Nanobody design against a Psychrobacter MerR-type helix-turn-helix protein

A phenylalanine at the very end of the target chain marked one edge of this site, beside a stretch of helical surface carrying both hydrophobic and acidic side chains. The target was an HTH merR-type domain-containing protein from Psychrobacter, possibly just one domain of it, and the binder was a nanobody. All structures and outcomes here were computed, not measured.

Target: MNIKELTETVGLSRDTIRFYEREGLISSPSRKSNGYRDYDNRIVEQLNMIIMAKELGFTLKEIRELTELLYSNNLTQSQMGEKLLEKTSKLKLRF

Starting nanobody: QVQLQESGGGLVQAGGSLRLSCAASGNIYSFKKMGWYRQAPGKEREFVAGIMVFILIYADSVKGRFTISRDNAKNTVYLQMNSLKPEDTAVYYCAAERNRKQPPYWGQGTQVTVSS

In silico complex, binder last:
């Protein structure tokens, strides 16, 4: 997807998304044949993880440390979920 | 346009198991939150289980018996229901949220009936 579609999907500004890319918090996108950035599902999931962790009160430093452990296979997705949940009071999944 | 379709409901004896599926049209990665609610006759709809990226949340009444999971390749969320009880009888609804700027999406529901 392009940057406009990505901002609409995750509810973040372009500047915020590019800041996270520069800070290494999300993967760099590939390029389309026309040279524009092409954001994949991996980047969408990374952004949603950051959004949720920030809502739970994690700092960007804490988010970076957790994602590095996840990428190095030193932390499973289940263990990541447990760590995120430990920081919150009782979380209700509301719709 | 996103559509959610539940399947896997039915009639089962107490102590039995069922696996509910919720197939999403479109890109399941775009949903920040997905989960299951249920509604028994004469009762309010209640939360059952949810998944927010890597966070799994369960209602106290189903902890240890139900497991939520996601298969990204199939655009599908599952609810594995084990050790079913008659009080688990309800219509089960799938729900999903993309982001806070959009209303949540709901499926049509699937009936689960647990006989004693």

Numbering runs sequentially along each chain, without an antibody scheme. At the start, the nanobody's CDR1 lay against target Asn41, Glu45, Asn48 and Glu55, and CDR2 covered a hydrophobic patch around target Met52. CDR3 reached target Glu8 to Val10 and, with the framework, met the terminal Phe95. Each variant mutated the reference, meaning the best design up to that point.

1. With K32R in CDR1, predicted binding came out stronger than for the starting design. Like the lysine, the arginine packed against target Asn48 and formed a salt bridge with Glu55. Its broader guanidinium group may have met the carboxylate better, though the contacts did not show why. This became the reference.

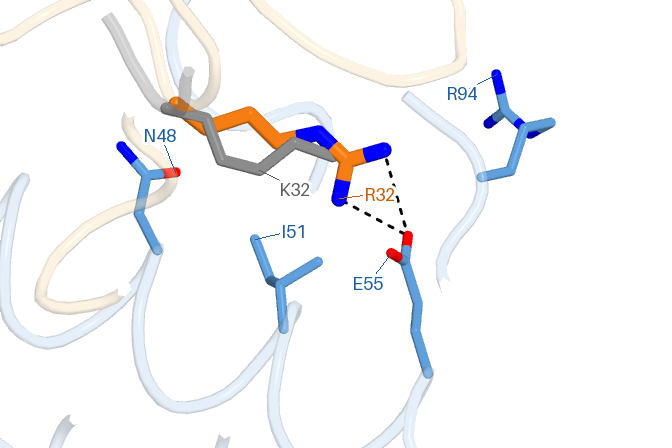
K32R near target Asn48, Ile51, Glu55 and Arg94, with the old side chain gray, the new one orange and target residues blue. Here and below, any dashes link polar atoms that lie close in one sampled model; only those that persist from model to model count as bonds in the text.

2. When the binder took on G50T, F54D and I55P in CDR2 and R98G in CDR3, its predicted engagement was severely impaired, and no reliable pose emerged. Binder Phe54 had covered target Met49, Leu70, Gln77 and Met80, and binder Ile55 had covered Met52, Leu84 and Leu85. A charge and a proline plausibly suited this greasy surface poorly, but no mutation was isolated.

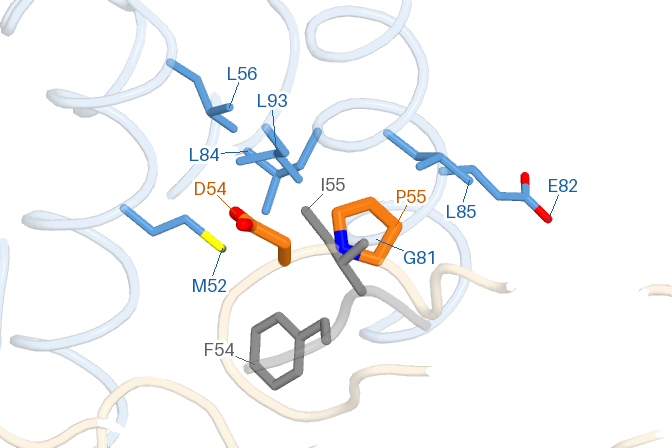
F54D and I55P, overlaid on the reference pose, near target Met52, Leu84 and Leu85.

3. The computed effect of Y29R and K33A, both in CDR1, was favorable. Binder Tyr29 had packed on target Asn41 and Glu45; the arginine kept Asn41 and paired its charge with Glu45. Alanine at 33 gave up the lysine's contacts with target Phe95 and the Arg94 backbone. The new salt bridge may have helped, as may removing a positive charge near Arg94. Both mutations were carried forward.

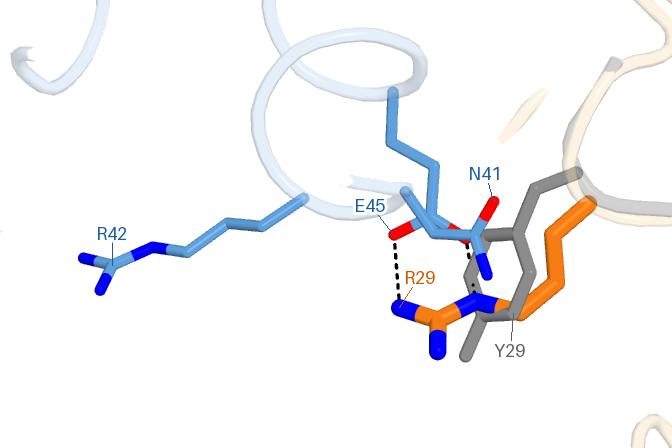
Y29R beside target Asn41, Arg42 and Glu45.

4. Applied to the reference, R29W and R98T strongly disfavored binding in the model. The tryptophan lay against target Met1, Asn41 and Val44 but could not replace the salt bridge to Glu45. The short threonine only grazed target Thr9, where binder Arg98 had packed. Either loss could have mattered.

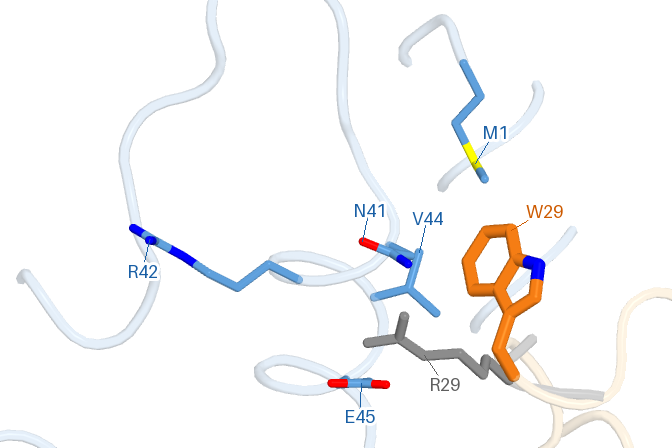
R29W among target Met1, Asn41, Val44 and Glu45.

5. With R98L alone, predicted binding came out weaker than for the reference. The leucine hardly reached target Thr9, binder Lys101 lost its hydrogen bond to the target Gly11 backbone, and framework Arg70 lost its salt bridge to target Glu45. In this background, the mutation seemed to shift the wider interface.

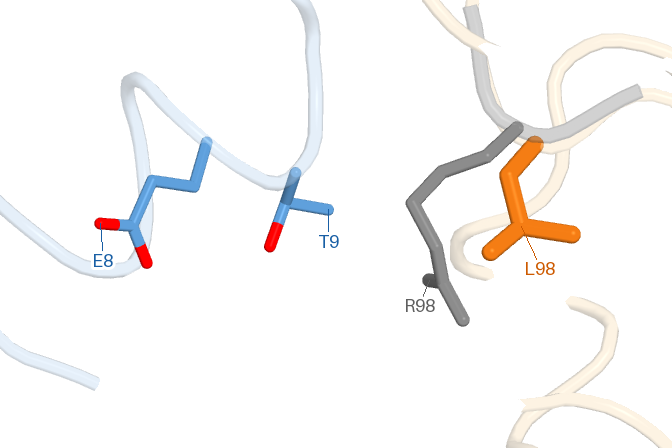
R98L next to target Glu8 and Thr9.

6. Once the binder carried R32K and K101G, its expected engagement fell sharply, with no trustworthy pose. The first mutation undid the earlier gain opposite target Glu55. The second stripped the side chain from a CDR3 residue that had packed on target Gly11, and may also have loosened the loop.

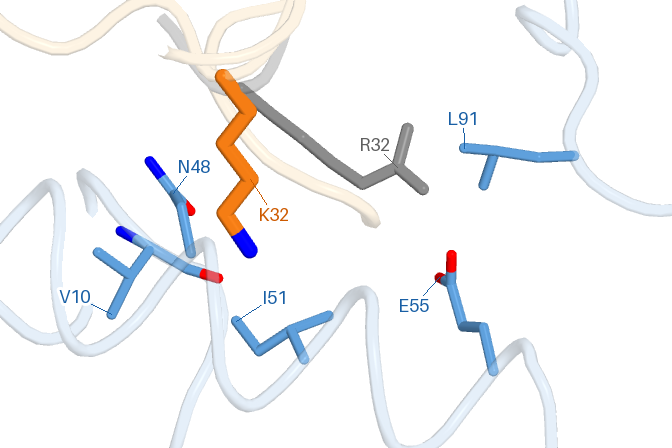
R32K, overlaid on the reference pose, near target Asn48, Ile51 and Glu55.

7. The predicted effect of R98K was unfavorable. Like leucine, lysine made only marginal contact with target Thr9, and the same links to target Gly11 and Glu45 disappeared. Positive charge alone was apparently no substitute for arginine in this reference.

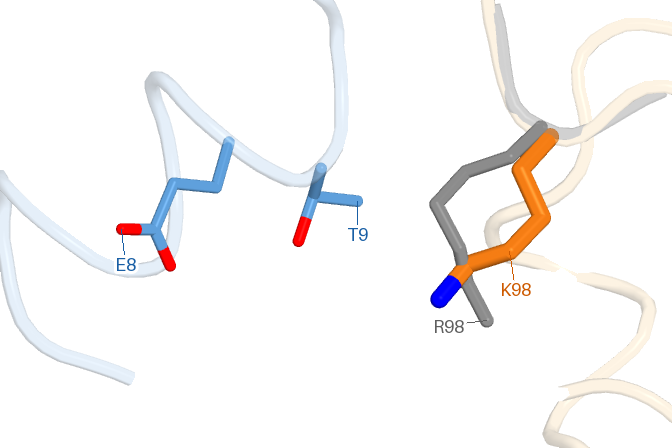
R98K next to target Glu8 and Thr9.

8. Introduced into CDR3, E97Y heavily disfavored modelled binding. The glutamate had formed a salt bridge with target Arg94 and packed on Phe95, whereas the tyrosine found no stable contact. Binder Arg32 also lost its pairing with target Glu55. An acid appeared to suit this spot beside the target's basic tail.

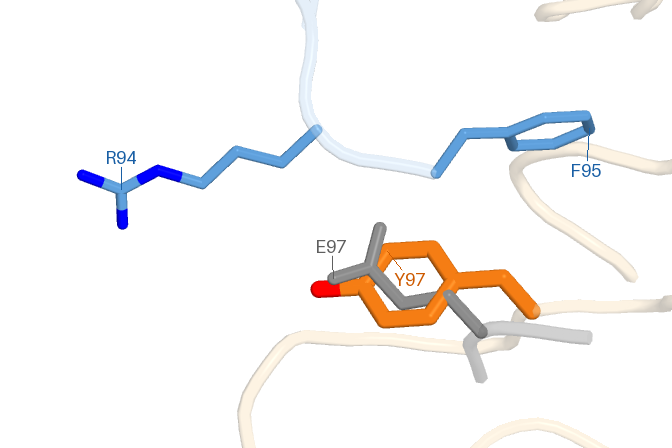
E97Y beside target Arg94 and Phe95.

9. With N27Y, R29L, F31M and K101V, predicted binding came out far weaker, and the complex could not be placed with confidence. In the reference, binder Asn27 had hydrogen-bonded to target Asn41, Arg29 had paired with target Glu45, and Lys101 had met target Gly11. Trading these polar residues for more hydrophobic ones together may have been too much.

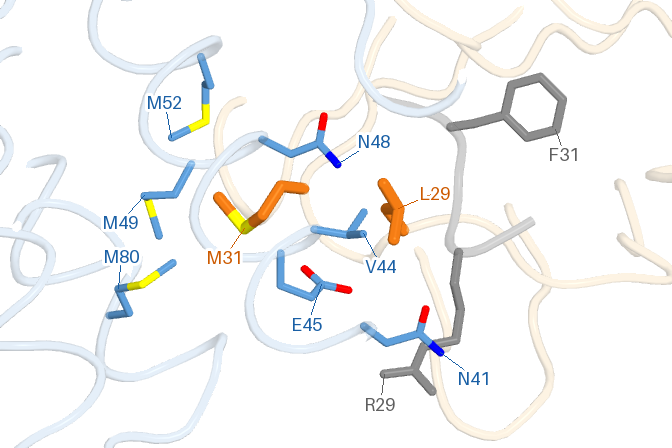
R29L and F31M near target Asn41, Val44, Glu45 and Asn48.

10. When the binder took on N27V and A33L, its computed engagement was greatly impaired. Valine could not keep the hydrogen bond to target Asn41. The leucine reached target Phe95, but binder Met52 lost touch with target Leu93. The added bulk may have displaced the tail, although the two mutations were not separated.

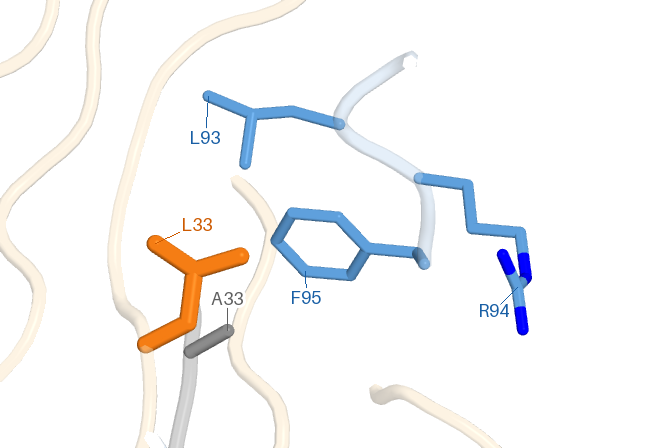
A33L facing target Leu93, Arg94 and Phe95.

11. The predicted effect of S30I, M52D, F54V and R98L together was favorable. Binder Ser30 had only skimmed the target, whereas isoleucine packed on target Asn41, Val44 and Glu45. The smaller Val54 retained target Met49 and Gln77 and added Met80 and Gly81. Binder Asp52 still lay against target Met52 and Leu93, an odd setting for an acid. Binder Arg29 left target Glu45 to hydrogen-bond with Thr9, and Asn27 released target Asn41. Leu98, unfavorable alone earlier, now packed on target Thr9. Closer packing may explain the gain, but no single mutation could be credited. This became the reference.

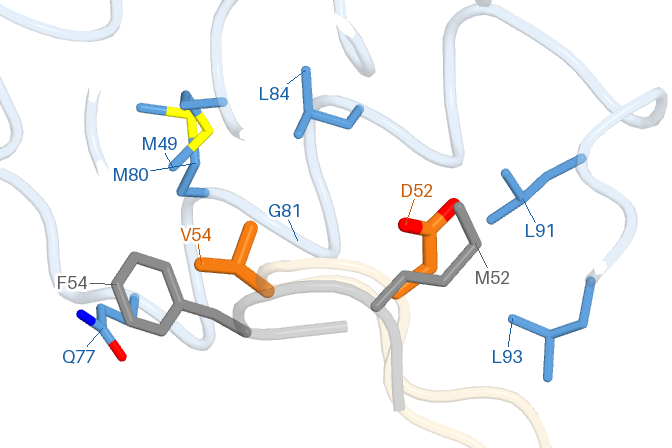
F54V and M52D near target Met49, Gln77, Met80, Gly81 and Leu93.

12. Applied to this reference, F31I and N99Y strongly disfavored predicted binding and left no dependable pose. Binder Asn99 had hydrogen-bonded to the backbone of target Glu8 and Thr9 while nestling against Val10 and Gly11, a fit tyrosine would struggle to copy. Binder Phe31 had scarcely met the target but may have supported CDR1.

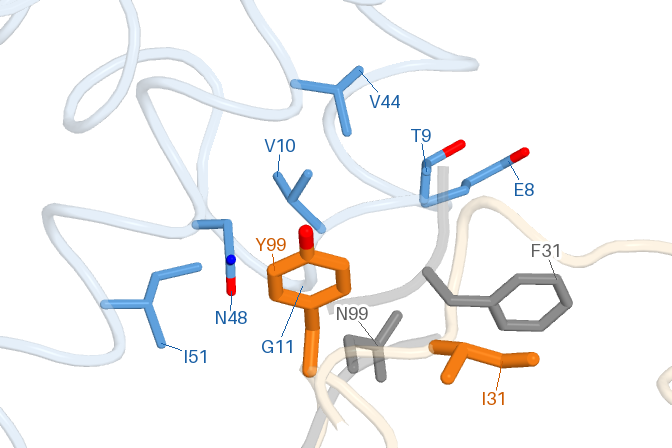
N99Y and F31I near target Glu8, Thr9, Val10, Gly11 and Asn48.

13. With R32D, V53W, R100A and Q102E, modelled binding came out much weaker, without a credible pose. Binder Arg32 and Arg100 had both formed salt bridges with target Glu55; now one was gone and the other reversed in charge. Tryptophan may also have crowded the place where binder Val53 had fitted against target Asn48, Met49 and Met52.

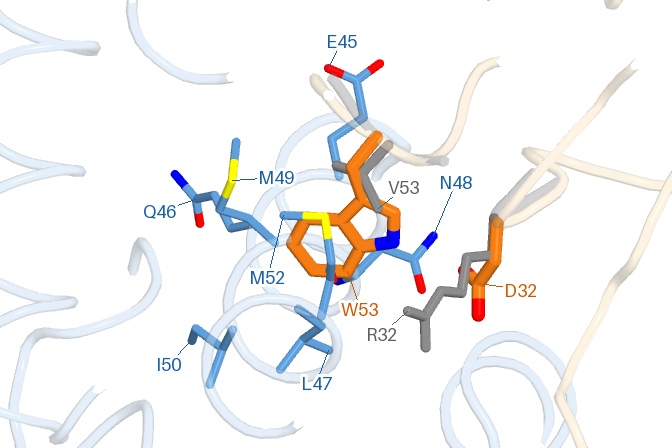
V53W and R32D, overlaid on the reference pose, near target Asn48, Met49 and Met52.

14. When the binder took on I55F, its predicted engagement was markedly impaired. The ring kept the isoleucine's partners, target Met52, Leu84, Leu85 and Leu91, and added Gly81, while neighboring binder Val54 lost target Met80. The contacts hardly explained so large a drop, though the patch may prefer a compact, branched shape.

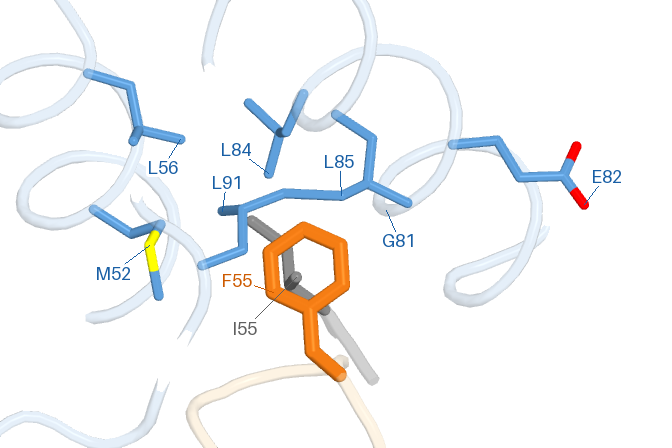
I55F among target Met52, Gly81, Leu84, Leu85 and Leu91.

15. The computed effect of N99D and R100A was very unfavorable, and the pose became uncertain. Aspartate matches asparagine in size but lacks its side-chain hydrogen-bond donor, which probably mattered against the backbone of target Glu8 and Thr9. Alanine removed a salt bridge to target Glu55, so either could have been responsible.

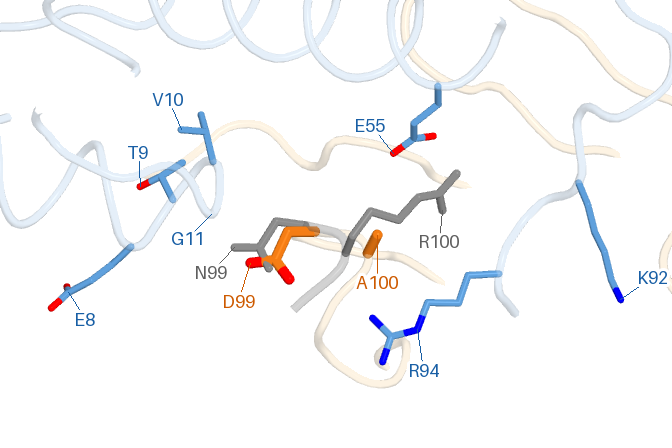
N99D and R100A, overlaid on the reference pose, near target Glu8, Thr9, Glu55 and Arg94.

16. Introduced into CDR2, G50S was roughly binding-neutral in the model. Glycine and serine both just brushed target Leu93, suggesting room for a small side chain but little to gain. The reference stood.

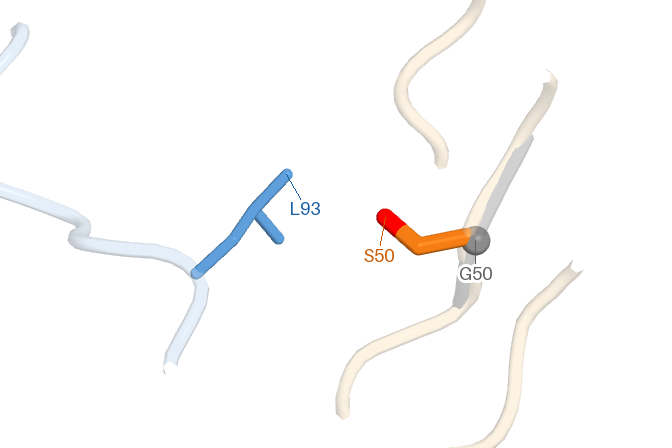
G50S near target Leu93.

17. With I30F, R32K, G35F and V53A, predicted binding came out far weaker, and no convincing pose was found. The mutations enlarged the residue against target Val44, shortened the one paired with Glu55, put a ring near Phe95 and trimmed the packing on Met49 and Met52. Their separate effects were unresolved.

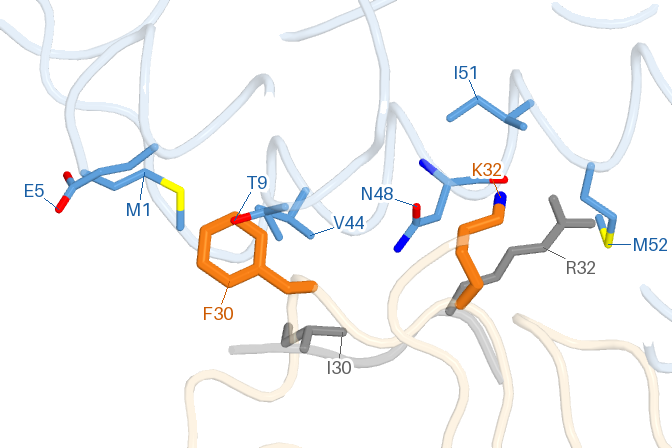
I30F and R32K, overlaid on the reference pose, near target Val44, Asn48 and Glu55.

18. When the binder took on R29Y, I30S, G35I and L56E, its expected engagement was about preserved. Tyr29 packed on target Met1 and Thr9 in place of the arginine's hydrogen bond, and Ser30 traded packing on target Val44 for hydrogen bonds to Asn41 and Glu45. Ile35 reached target Phe95 as framework Tyr37 lost it, and Glu56 stayed peripheral. The exchanges seemed to balance, and the reference was kept.

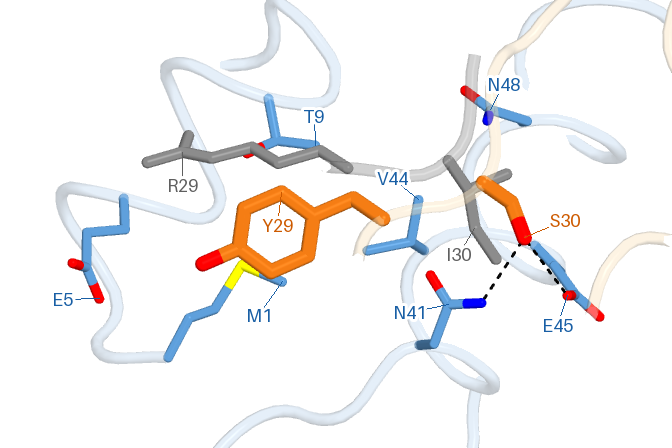
I30S and R29Y near target Met1, Thr9, Asn41, Val44 and Glu45.

The best design was variant 11, carrying Y29R, S30I, K32R, K33A, M52D, F54V and R98L. Its modelled interface was confident, and its predicted binding was far better than at the start.

Final nanobody: QVQLQESGGGLVQAGGSLRLSCAASGNIRIFRAMGWYRQAPGKEREFVAGIDVVILIYADSVKGRFTISRDNAKNTVYLQMNSLKPEDTAVYYCAAELNRKQPPYWGQGTQVTVSS

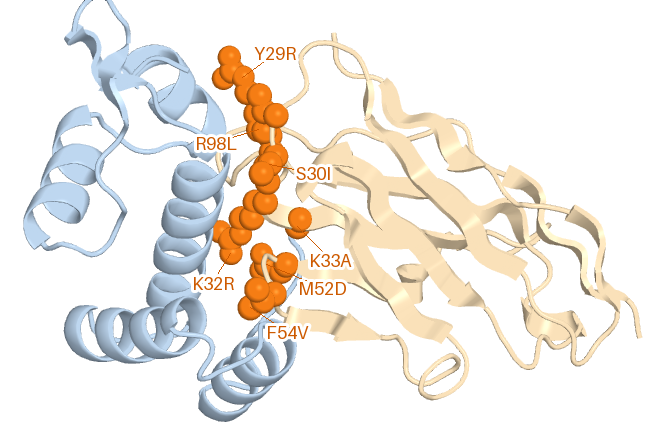
The final complex, with the target pale blue, the binder pale orange and side chains that differ from the start as orange spheres.

For this target, the predictions favored compact, branched hydrophobic residues at binder positions 53 to 55, over the patch formed by target Met49, Met52, Met80, Leu84 and Leu85. They favored complementary charges nearby: binder Arg32 and Arg100 facing target Glu55, and binder Glu97 facing target Arg94. Binder Asn99 and Lys101 held the target backbone from Glu8 to Gly11, while framework Tyr37 and Trp106 cradled target Phe95. Binder positions 29 and 30 accepted either polar or packing solutions, and the preference at 98 depended on the background.

The clearest things to avoid were aromatic replacements at binder positions 55 and 97. Variants that removed a partner of target Glu55 or replaced binder Asn99 were also predicted to fare badly, although those mutations always came with others.